# Designing a minibinder for the flagellar protein FliE

The target is flagellar hook-basal body complex protein FliE from Oscillospiraceae: MLINEITPLSPLWETEKPEAKTETGFESMFGGIFKSAIDNVKETDAQKTQLQYLMATGQLDNPAELTLASSKYEMSVNLLVQLRNKAVEAYNEIMRISL

The starting design is a 94-residue minibinder: SSEERRAELRERIRTAKTLEEELIARRQLLREILSDPDFDPTEARQLLRAIPELPKEIAESATSPEEIEDGIQYMALQVDLKKELKEAEAEQNQ

This is the structural model for those sequences.
């Protein structure tokens, strides 16, 4: 009932609105994929919060549902952080920053 | 005129209250400079380098999805500006 829908992770180049001027692009990596990852964090957070409410009010029949929702939330955050780390790596390579 | 627009954009950079305002104004100023085929490459490069670490630092220090998205967007902006400068420099060498 309360398990969040897992938003499929789309390939970066399909979720962005491509522009003809882009070589290999920071923009082509980051358009829709980051929006999807952000939305997924928000969705899993909302569902975890709802199950926490049900637990606190004695309405949750199976406590494992909250554990699963918490795991999905943590996974969604980990994915967003991994995308951020890849973005920072790409940024450094493109900018050739020694700092 | 171009000089009037540049002066206005430099003022926006000086008076910016947020990183977002500053980066937007820097992008606009750089594009205005690059529209002149005789632009000074030194000034354009200096403008691009002024805050190269800050978008990355914002992304790395972010504690919320919104802050991470902001940092990512600011990094994308800087990459776009570098690409535009590189293309304009190539045209200027003709």
């Amino acid at each position: 009932m309360l398990i969040n829908e897992i938003t499929p992770l789309s390939p970066l180049w399909e979720t962005e609105k491509p522009e003809a001027k882009t070589e290999t692009g920071f923009e082509s990596m980051f358009g829709g994929i980051f929006k999807s990852a952000i939305d997924n964090v928000k969705e899993t957070d909302a569902q975890k919060t709802q199950l926490q409410y049900l637990m606190a009010t004695g309405q949750l029949d199976n406590p494992a549902e909250l554990t699963l929702a918490s795991s999905k939330y943590e996974m969604s955050v980990n994915l967003l952080v991994q995308l951020r780390n890849k973005a920072v790596e790409a940024y450094n390579e493109i900018m050739r920053i020694s700092l | 005129s171009s000089e009037e627009r540049r002066a206005e954009l430099r003022e926006r950079i000086r008076t910016a209250k947020t990183l977002e305002e500053e980066l937007i104004a820097r992008r606009q100023l750089l594009r205005e400079i690059l529209s002149d085929p005789d632009f000074d490459p030194t000034e354009a490069r200096q403008l691009l380098r002024a805050i190269p670490e800050l978008p990355k630092e914002i992304a790395e220090s972010a504690t919320s999805p919104e802050e991470i998205e902001d940092g990512i967007q600011y990094m994308a902006l800087q990459v776009d500006l570098k690409k535009e400068l590189k293309e304009a420099e190539a045209e200027q060498n003709q």

All structures and outcomes here come from computation, and none from laboratory measurement.

## 1. What do A59V, I68L and G71A do to the starting design?

Predicted affinity falls sharply. In the starting design, Ala59 and Ile68 both rest against the target's Arg84, which also forms a backbone hydrogen bond with Ala59. Ile68 reaches the target's Leu80 too, while Gly71 has no steady partner. The candidate cannot be placed reliably on the target. Enlarging or reshaping side chains may crowd this spot, but no single substitution can be blamed.

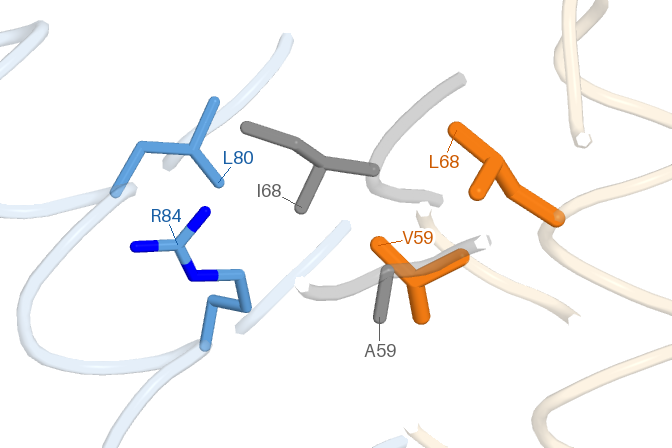
I68L and A59V are overlaid on the earlier pose near the target's Leu80 and Arg84, with old side chains gray, new ones orange and target residues blue. Here and below, any dashes link polar atoms that lie close in one sampled model; only those that persist from model to model count as bonds in the text.

## 2. How does the design fare with E60I and D80I?

It comes out behind in the prediction. Ile60 keeps the backbone hydrogen bond to the target's Arg84 but loses Glu60's packing on Val88. Binder position 80 has no steady contact before or after, so its new hydrophobic side chain finds no partner. As the pose shifts, the binder's Ala76 gains the target's Phe30, but Met75 leaves Phe26, which may be part of the cost.

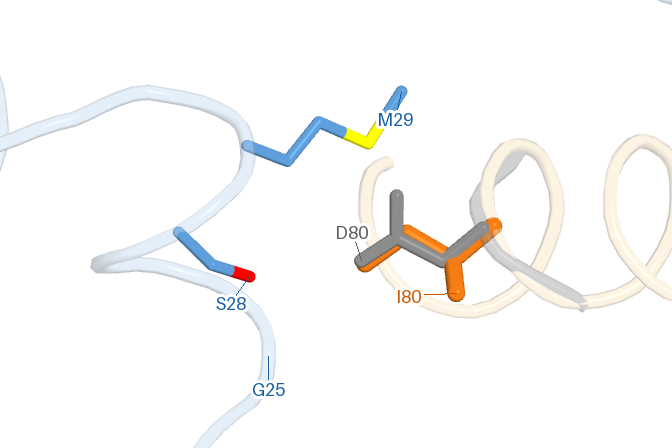
D80I is shown near the target's Gly25, Ser28 and Met29, with the old binder overlaid on the new pose.

## 3. What happens with A59D, E60Q and M75Y?

Together they are predicted to be very harmful, and no dependable pose emerges. The binder's Met75 had fitted among the target's Phe26, Ala87, Val88 and Tyr91, where a rigid tyrosine ring may fit less well than flexible methionine. Positions 59 and 60 had both made backbone hydrogen bonds to the target's Arg84. An aspartate might seem a natural partner for that arginine, but there is no evidence of such a pairing here.

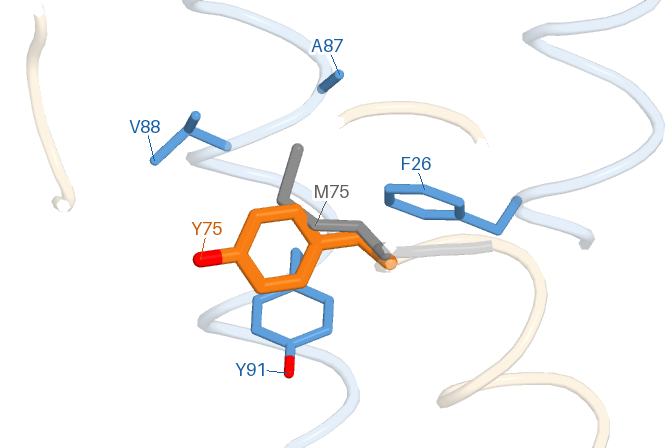
M75Y is overlaid on the earlier pose among the target's Phe26, Ala87, Val88 and Tyr91.

## 4. Do E60A and I72L change the predicted binding?

They leave it about level. Ala60 gives up the target's Val88 but keeps the bond to Arg84, which runs through the backbone and needs no particular side chain. Leu72 retains Ile72's contact with the target's Phe34 and adds Phe26. In the shifted pose, the binder's Arg45 and Ile68 meet the target's Leu99 and Phe34, respectively. Gains and losses may cancel, and the starting design remains the best design so far.

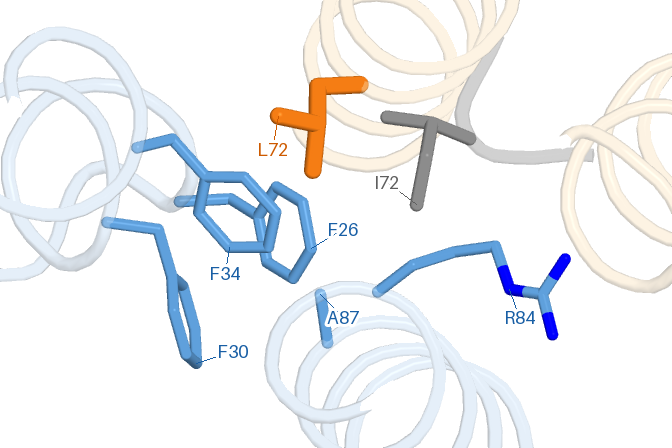
I72L is shown with the target's Phe26, Phe30, Phe34, Arg84 and Ala87.

## 5. What comes of R5F, A76G and K82V?

Predicted affinity rises, and all three are carried forward. Val82 gives up Lys82's hydrogen bonds to the backbone of the target's Ile94 and Met95, but packs on both Met95 and Leu99, a plausible match of nonpolar surfaces. The pose shifts, and the binder's Lys86 now bonds to the backbone of the target's Ser98. Gly76 only grazes the target's Thr24 and Phe26, where Ala76 had packed on Phe26. Binder position 5 has no steady contact either way. The credit belongs to the group.

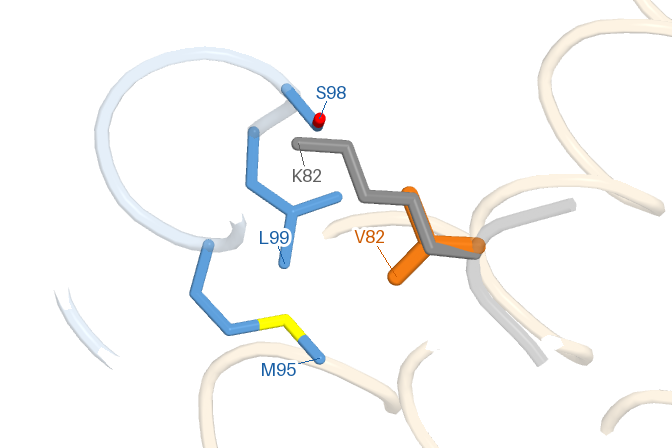
K82V is shown beside the target's Met95, Ser98 and Leu99, with the old binder overlaid on the new pose.

## 6. What is the effect of P65L and L85H?

They are predicted to diminish binding greatly, leaving no trustworthy pose. In the best design so far, Pro65 nestles against the target's Ile38, Val41 and Leu80, while Leu85 only brushes Leu99. Proline is compact and suits the start of a helix, so leucine may upset both fit and local shape despite being hydrophobic. The more polar His85 could also contribute.

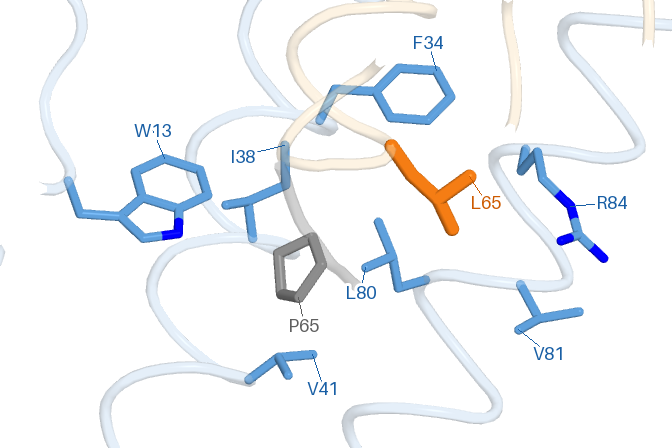
P65L is overlaid on the earlier pose near the target's Ile38, Val41 and Leu80.

## 7. Where do M75V and G76I leave the design?

They put it far behind in the prediction. Val75 still meets the target's Ala87 and Tyr91 but loses Phe26 and Val88, apparently lacking methionine's reach. Ile76 packs on the target's Phe26 and Glu27, where glycine made little contact. The pose moves: the binder's Ile72 gains the target's Arg84, but Pro65 leaves Leu80 and Lys86 loses its bond to Ser98. Shrinking one side chain while enlarging its neighbor seems to unsettle the whole helix.

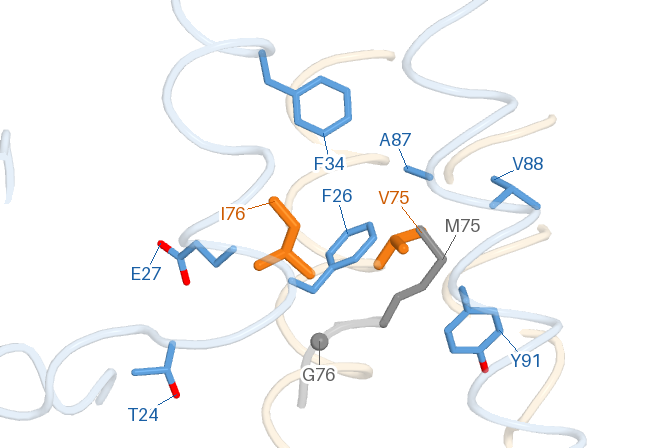
M75V and G76I are shown with the target's Phe26, Glu27, Ala87, Val88 and Tyr91.

## 8. Do I58L and Q78R make a difference?

The pair is predicted to be harmless but no help, and is not kept. Binder position 58 skims the target's Arg84 with either side chain. Arg78 keeps Gln78's packing on the target's Tyr91, adds a hydrogen bond to it and reaches Met95. With a shift in pose, the binder's Thr63 also meets the target's Val81. Extra contacts do not guarantee a better prediction.

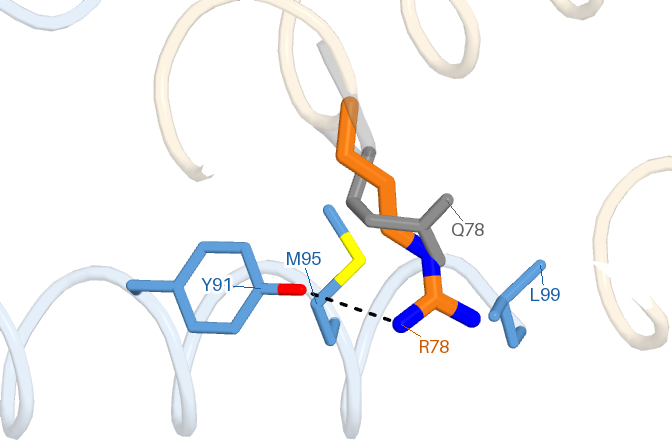
Q78R is shown beside the target's Tyr91, Met95 and Leu99.

## 9. How do I58V, Q73V and V79A turn out?

Predicted affinity drops. The binder's Val79 had packed on the target's Phe26, Tyr91 and Ile94, whereas Ala79 only brushes Ile94 and Met95, probably leaving this hydrophobic patch underfilled. Val58 loses a faint contact with the target's Arg84, and Val73 trades light contacts with the target's Lys17 and Glu27 for packing on Pro18. The shifted pose also breaks the bond from the binder's Lys86 to the target's Ser98.

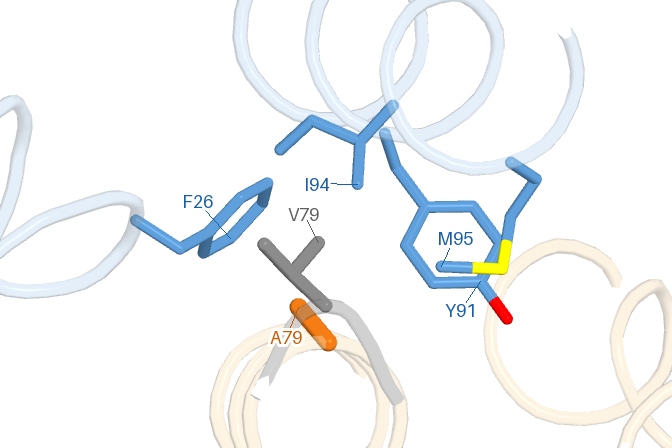
V79A is shown with the target's Phe26, Tyr91, Ile94 and Met95.

## 10. What follows from A59V, E66S and M75A?

The candidate trails far behind in the prediction. Ala75 retains the target's Phe26 and Tyr91 but cannot reach Ala87 or Val88. Val59 touches the target's Val88 at the expense of both the packing and the hydrogen bond with Arg84. Ser66 loses a slight contact with the target's Lys42. Every candidate that replaces the binder's Ala59 or Met75 has fared much worse, suggesting that both fit closely, although neither is changed alone.

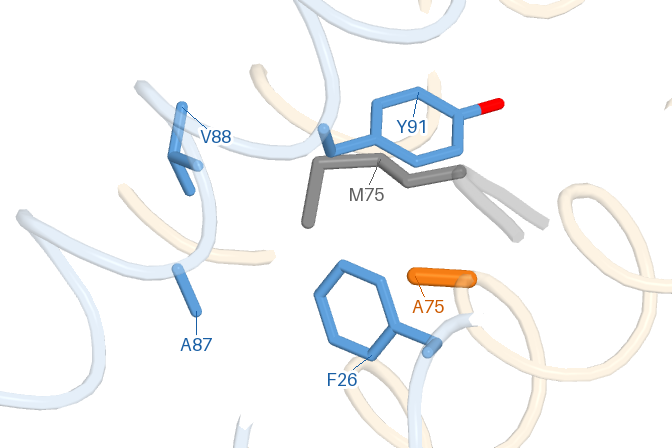
M75A is shown among the target's Phe26, Ala87, Val88 and Tyr91.

## 11. What do P52A and K56G bring?

They are predicted to boost binding, and this becomes the best design so far. The binder's Pro52 had only grazed the target's Tyr91, whereas Ala52 makes a backbone hydrogen bond to it and packs on Met95. Lys56 had no steady contact in the previous pose, and Gly56 lightly touches the target's Val88 and Tyr91. The pose shifts, and the binder's Glu66 forms a salt bridge with the target's Lys42. Replacing proline may let the binder's third helix settle more comfortably, though the two substitutions cannot be separated.

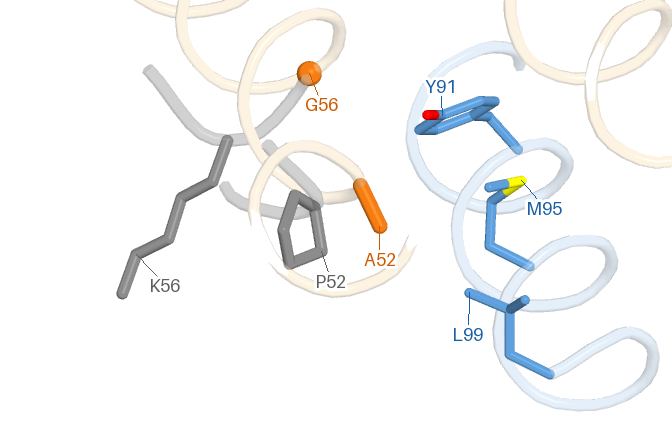
P52A and K56G are shown near the target's Tyr91, Met95 and Leu99, with the old binder overlaid on the new pose.

## 12. How does the prediction respond to F5R, R27M and Q78A?

The candidate comes out ahead, and all three are kept. Met27 packs on the target's Pro18, a nonpolar partner that Arg27 did not steadily reach. Ala78 preserves the contact with the target's Tyr91, and binder position 5 returns to arginine, still without a partner. The binder's Arg12 also gains the target's Trp13, and Glu20 forms a salt bridge with the target's Lys17. A broader hold on the target's N-terminal region may explain the gain.

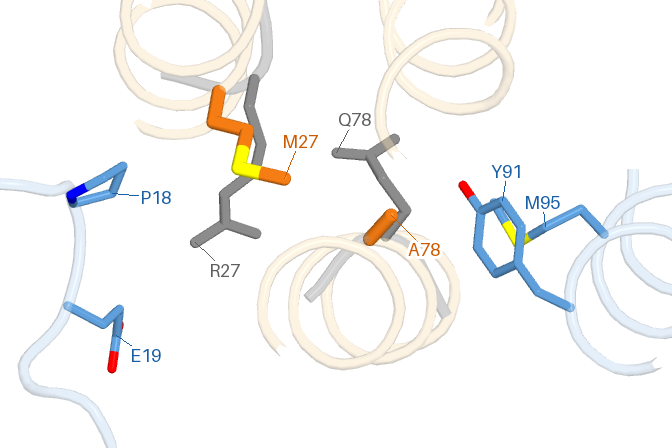
Q78A and R27M are shown with the target's Pro18, Glu19, Tyr91 and Met95.

## 13. What is the result of R12H and E69V?

The pair is predicted to be harmful. The binder's His12 keeps the target's Pro11, adds Leu12 and bonds to the backbone of Ser10, but loses Trp13. Val69 packs on the target's Ile38 just as Glu69 did. Elsewhere, the binder's Glu66 loses its salt bridge to the target's Lys42, and Val79 leaves Ile94. These losses seem to outweigh the new hydrogen bond.

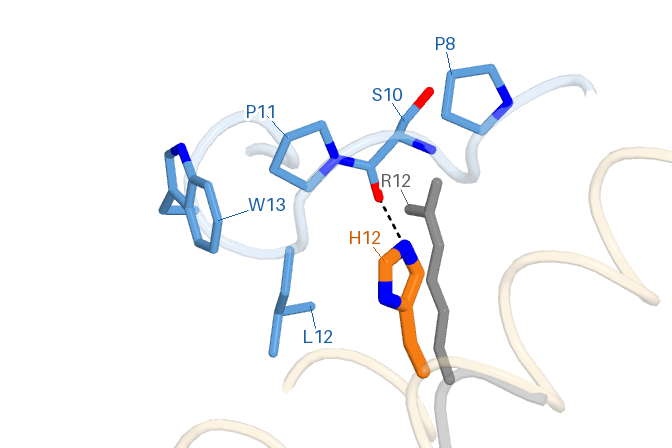
R12H is shown with the target's Ser10, Pro11, Leu12 and Trp13.

## 14. Do K17P, G56K and E69R move the prediction?

Predicted affinity holds about steady, and they are not kept. The restored Lys56 packs on the target's Val88 and hydrogen-bonds to Asn92, so glycine does not appear essential there. Arg69 still meets the target's Ile38, suggesting that this contact does not depend on charge. Binder position 17 stays without a partner. The binder's Asp70 loses its salt bridge to the target's Lys17, perhaps offsetting any gain.

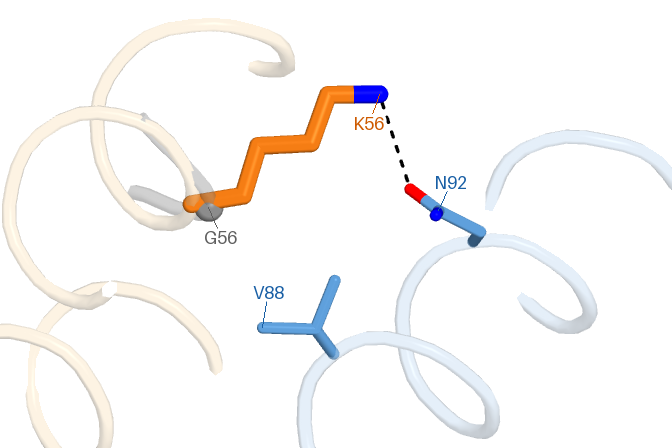
G56K is shown beside the target's Val88 and Asn92.

## 15. What happens with K17S, E60A and Q73K?

They are predicted to weaken binding. The binder's Gln73 had packed on the target's Lys21, but Lys73 has no steady contact, possibly because like charges repel. Ala60 again keeps its backbone bond to the target's Arg84 and loses Val88, a change tolerated in candidate 4. The binder's Ser17 finds no partner, and its Arg12 slips off the target's Trp13.

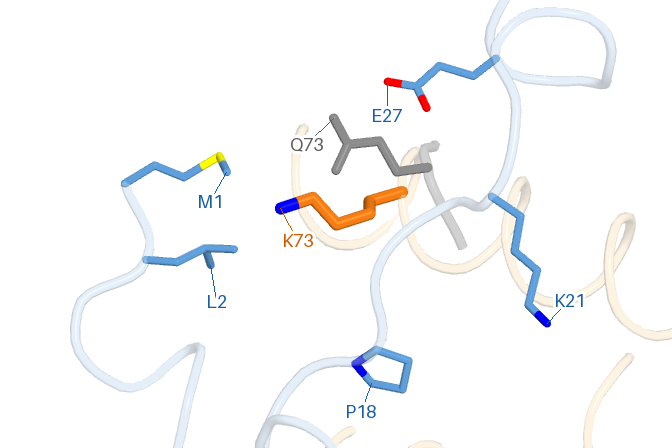
Q73K is shown near the target's Pro18, Lys21 and Glu27.

## 16. How do E8V, A25N and G76W fare?

Predicted affinity falls. The binder's Trp76 packs on the target's Phe26 and Glu27, as Ile76 did in another losing candidate, so bulk may be unwelcome here. Asn25 loses a light touch on the target's Trp13, and binder position 8 has no steady contact. The binder's Arg31 gains a hydrogen bond to the backbone of the target's Glu19 and packs on Lys21, but that brings two positive charges close together. The contacts do not single out a cause.

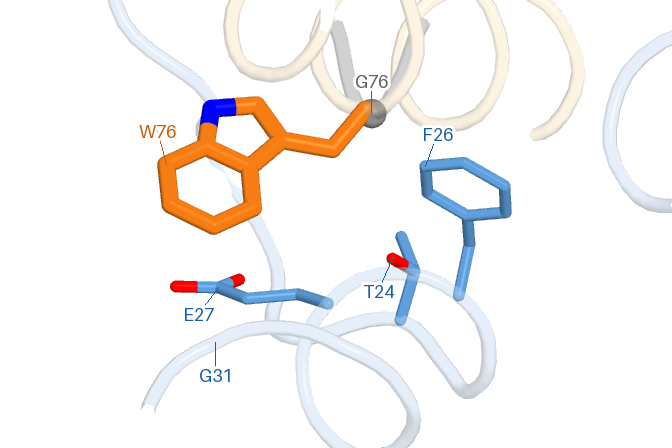
G76W is shown with the target's Thr24, Phe26, Glu27 and Gly31.

## Which design is best overall?

Candidate 12 is, with predicted binding far better than the starting design's and a confidently modelled interface. It carries R27M, P52A, K56G, A76G, Q78A and K82V.

Its sequence is: SSEERRAELRERIRTAKTLEEELIARMQLLREILSDPDFDPTEARQLLRAIAELPGEIAESATSPEEIEDGIQYMGLAVDLVKELKEAEAEQNQ

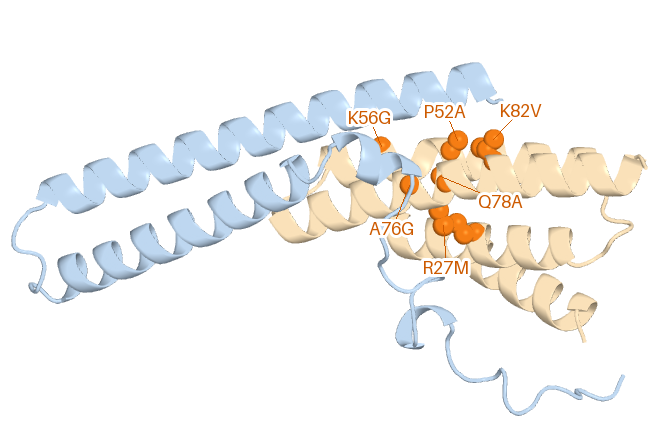
The final complex shows the target in pale blue and the binder in pale orange, with side chains that differ from the start as orange spheres.

## What does this target want from a binder?

The predictions favor a closely fitted nonpolar face on the binder's fourth helix. Flexible Met75 spans the target's Phe26, Ala87, Val88 and Tyr91. Around it, compact Pro65 meets the target's Val41 and Leu80, Ile68 meets Leu80 and Arg84, and isoleucine or leucine at 72 covers Phe34. Valines at binder positions 79 and 82 cover the target's Tyr91, Ile94 and Met95.

On the third helix, they favor small alanines at 52 and 59, whose backbones bond to the target's Tyr91 and Arg84. At the edges, the binder's Met27 and Arg12 pack on the target's Pro18 and Trp13, while acidic Glu20, Glu66 and Asp70 pair with target lysines. Binder positions 56 and 78 appear to accept short or long side chains.

The predictions argue against replacing the binder's Ala59, Pro65 or Met75, shrinking Val79, adding bulk at 76, or placing positive charge beside the target's Lys21. Since every candidate combines substitutions, these preferences are inferences from groups of changes.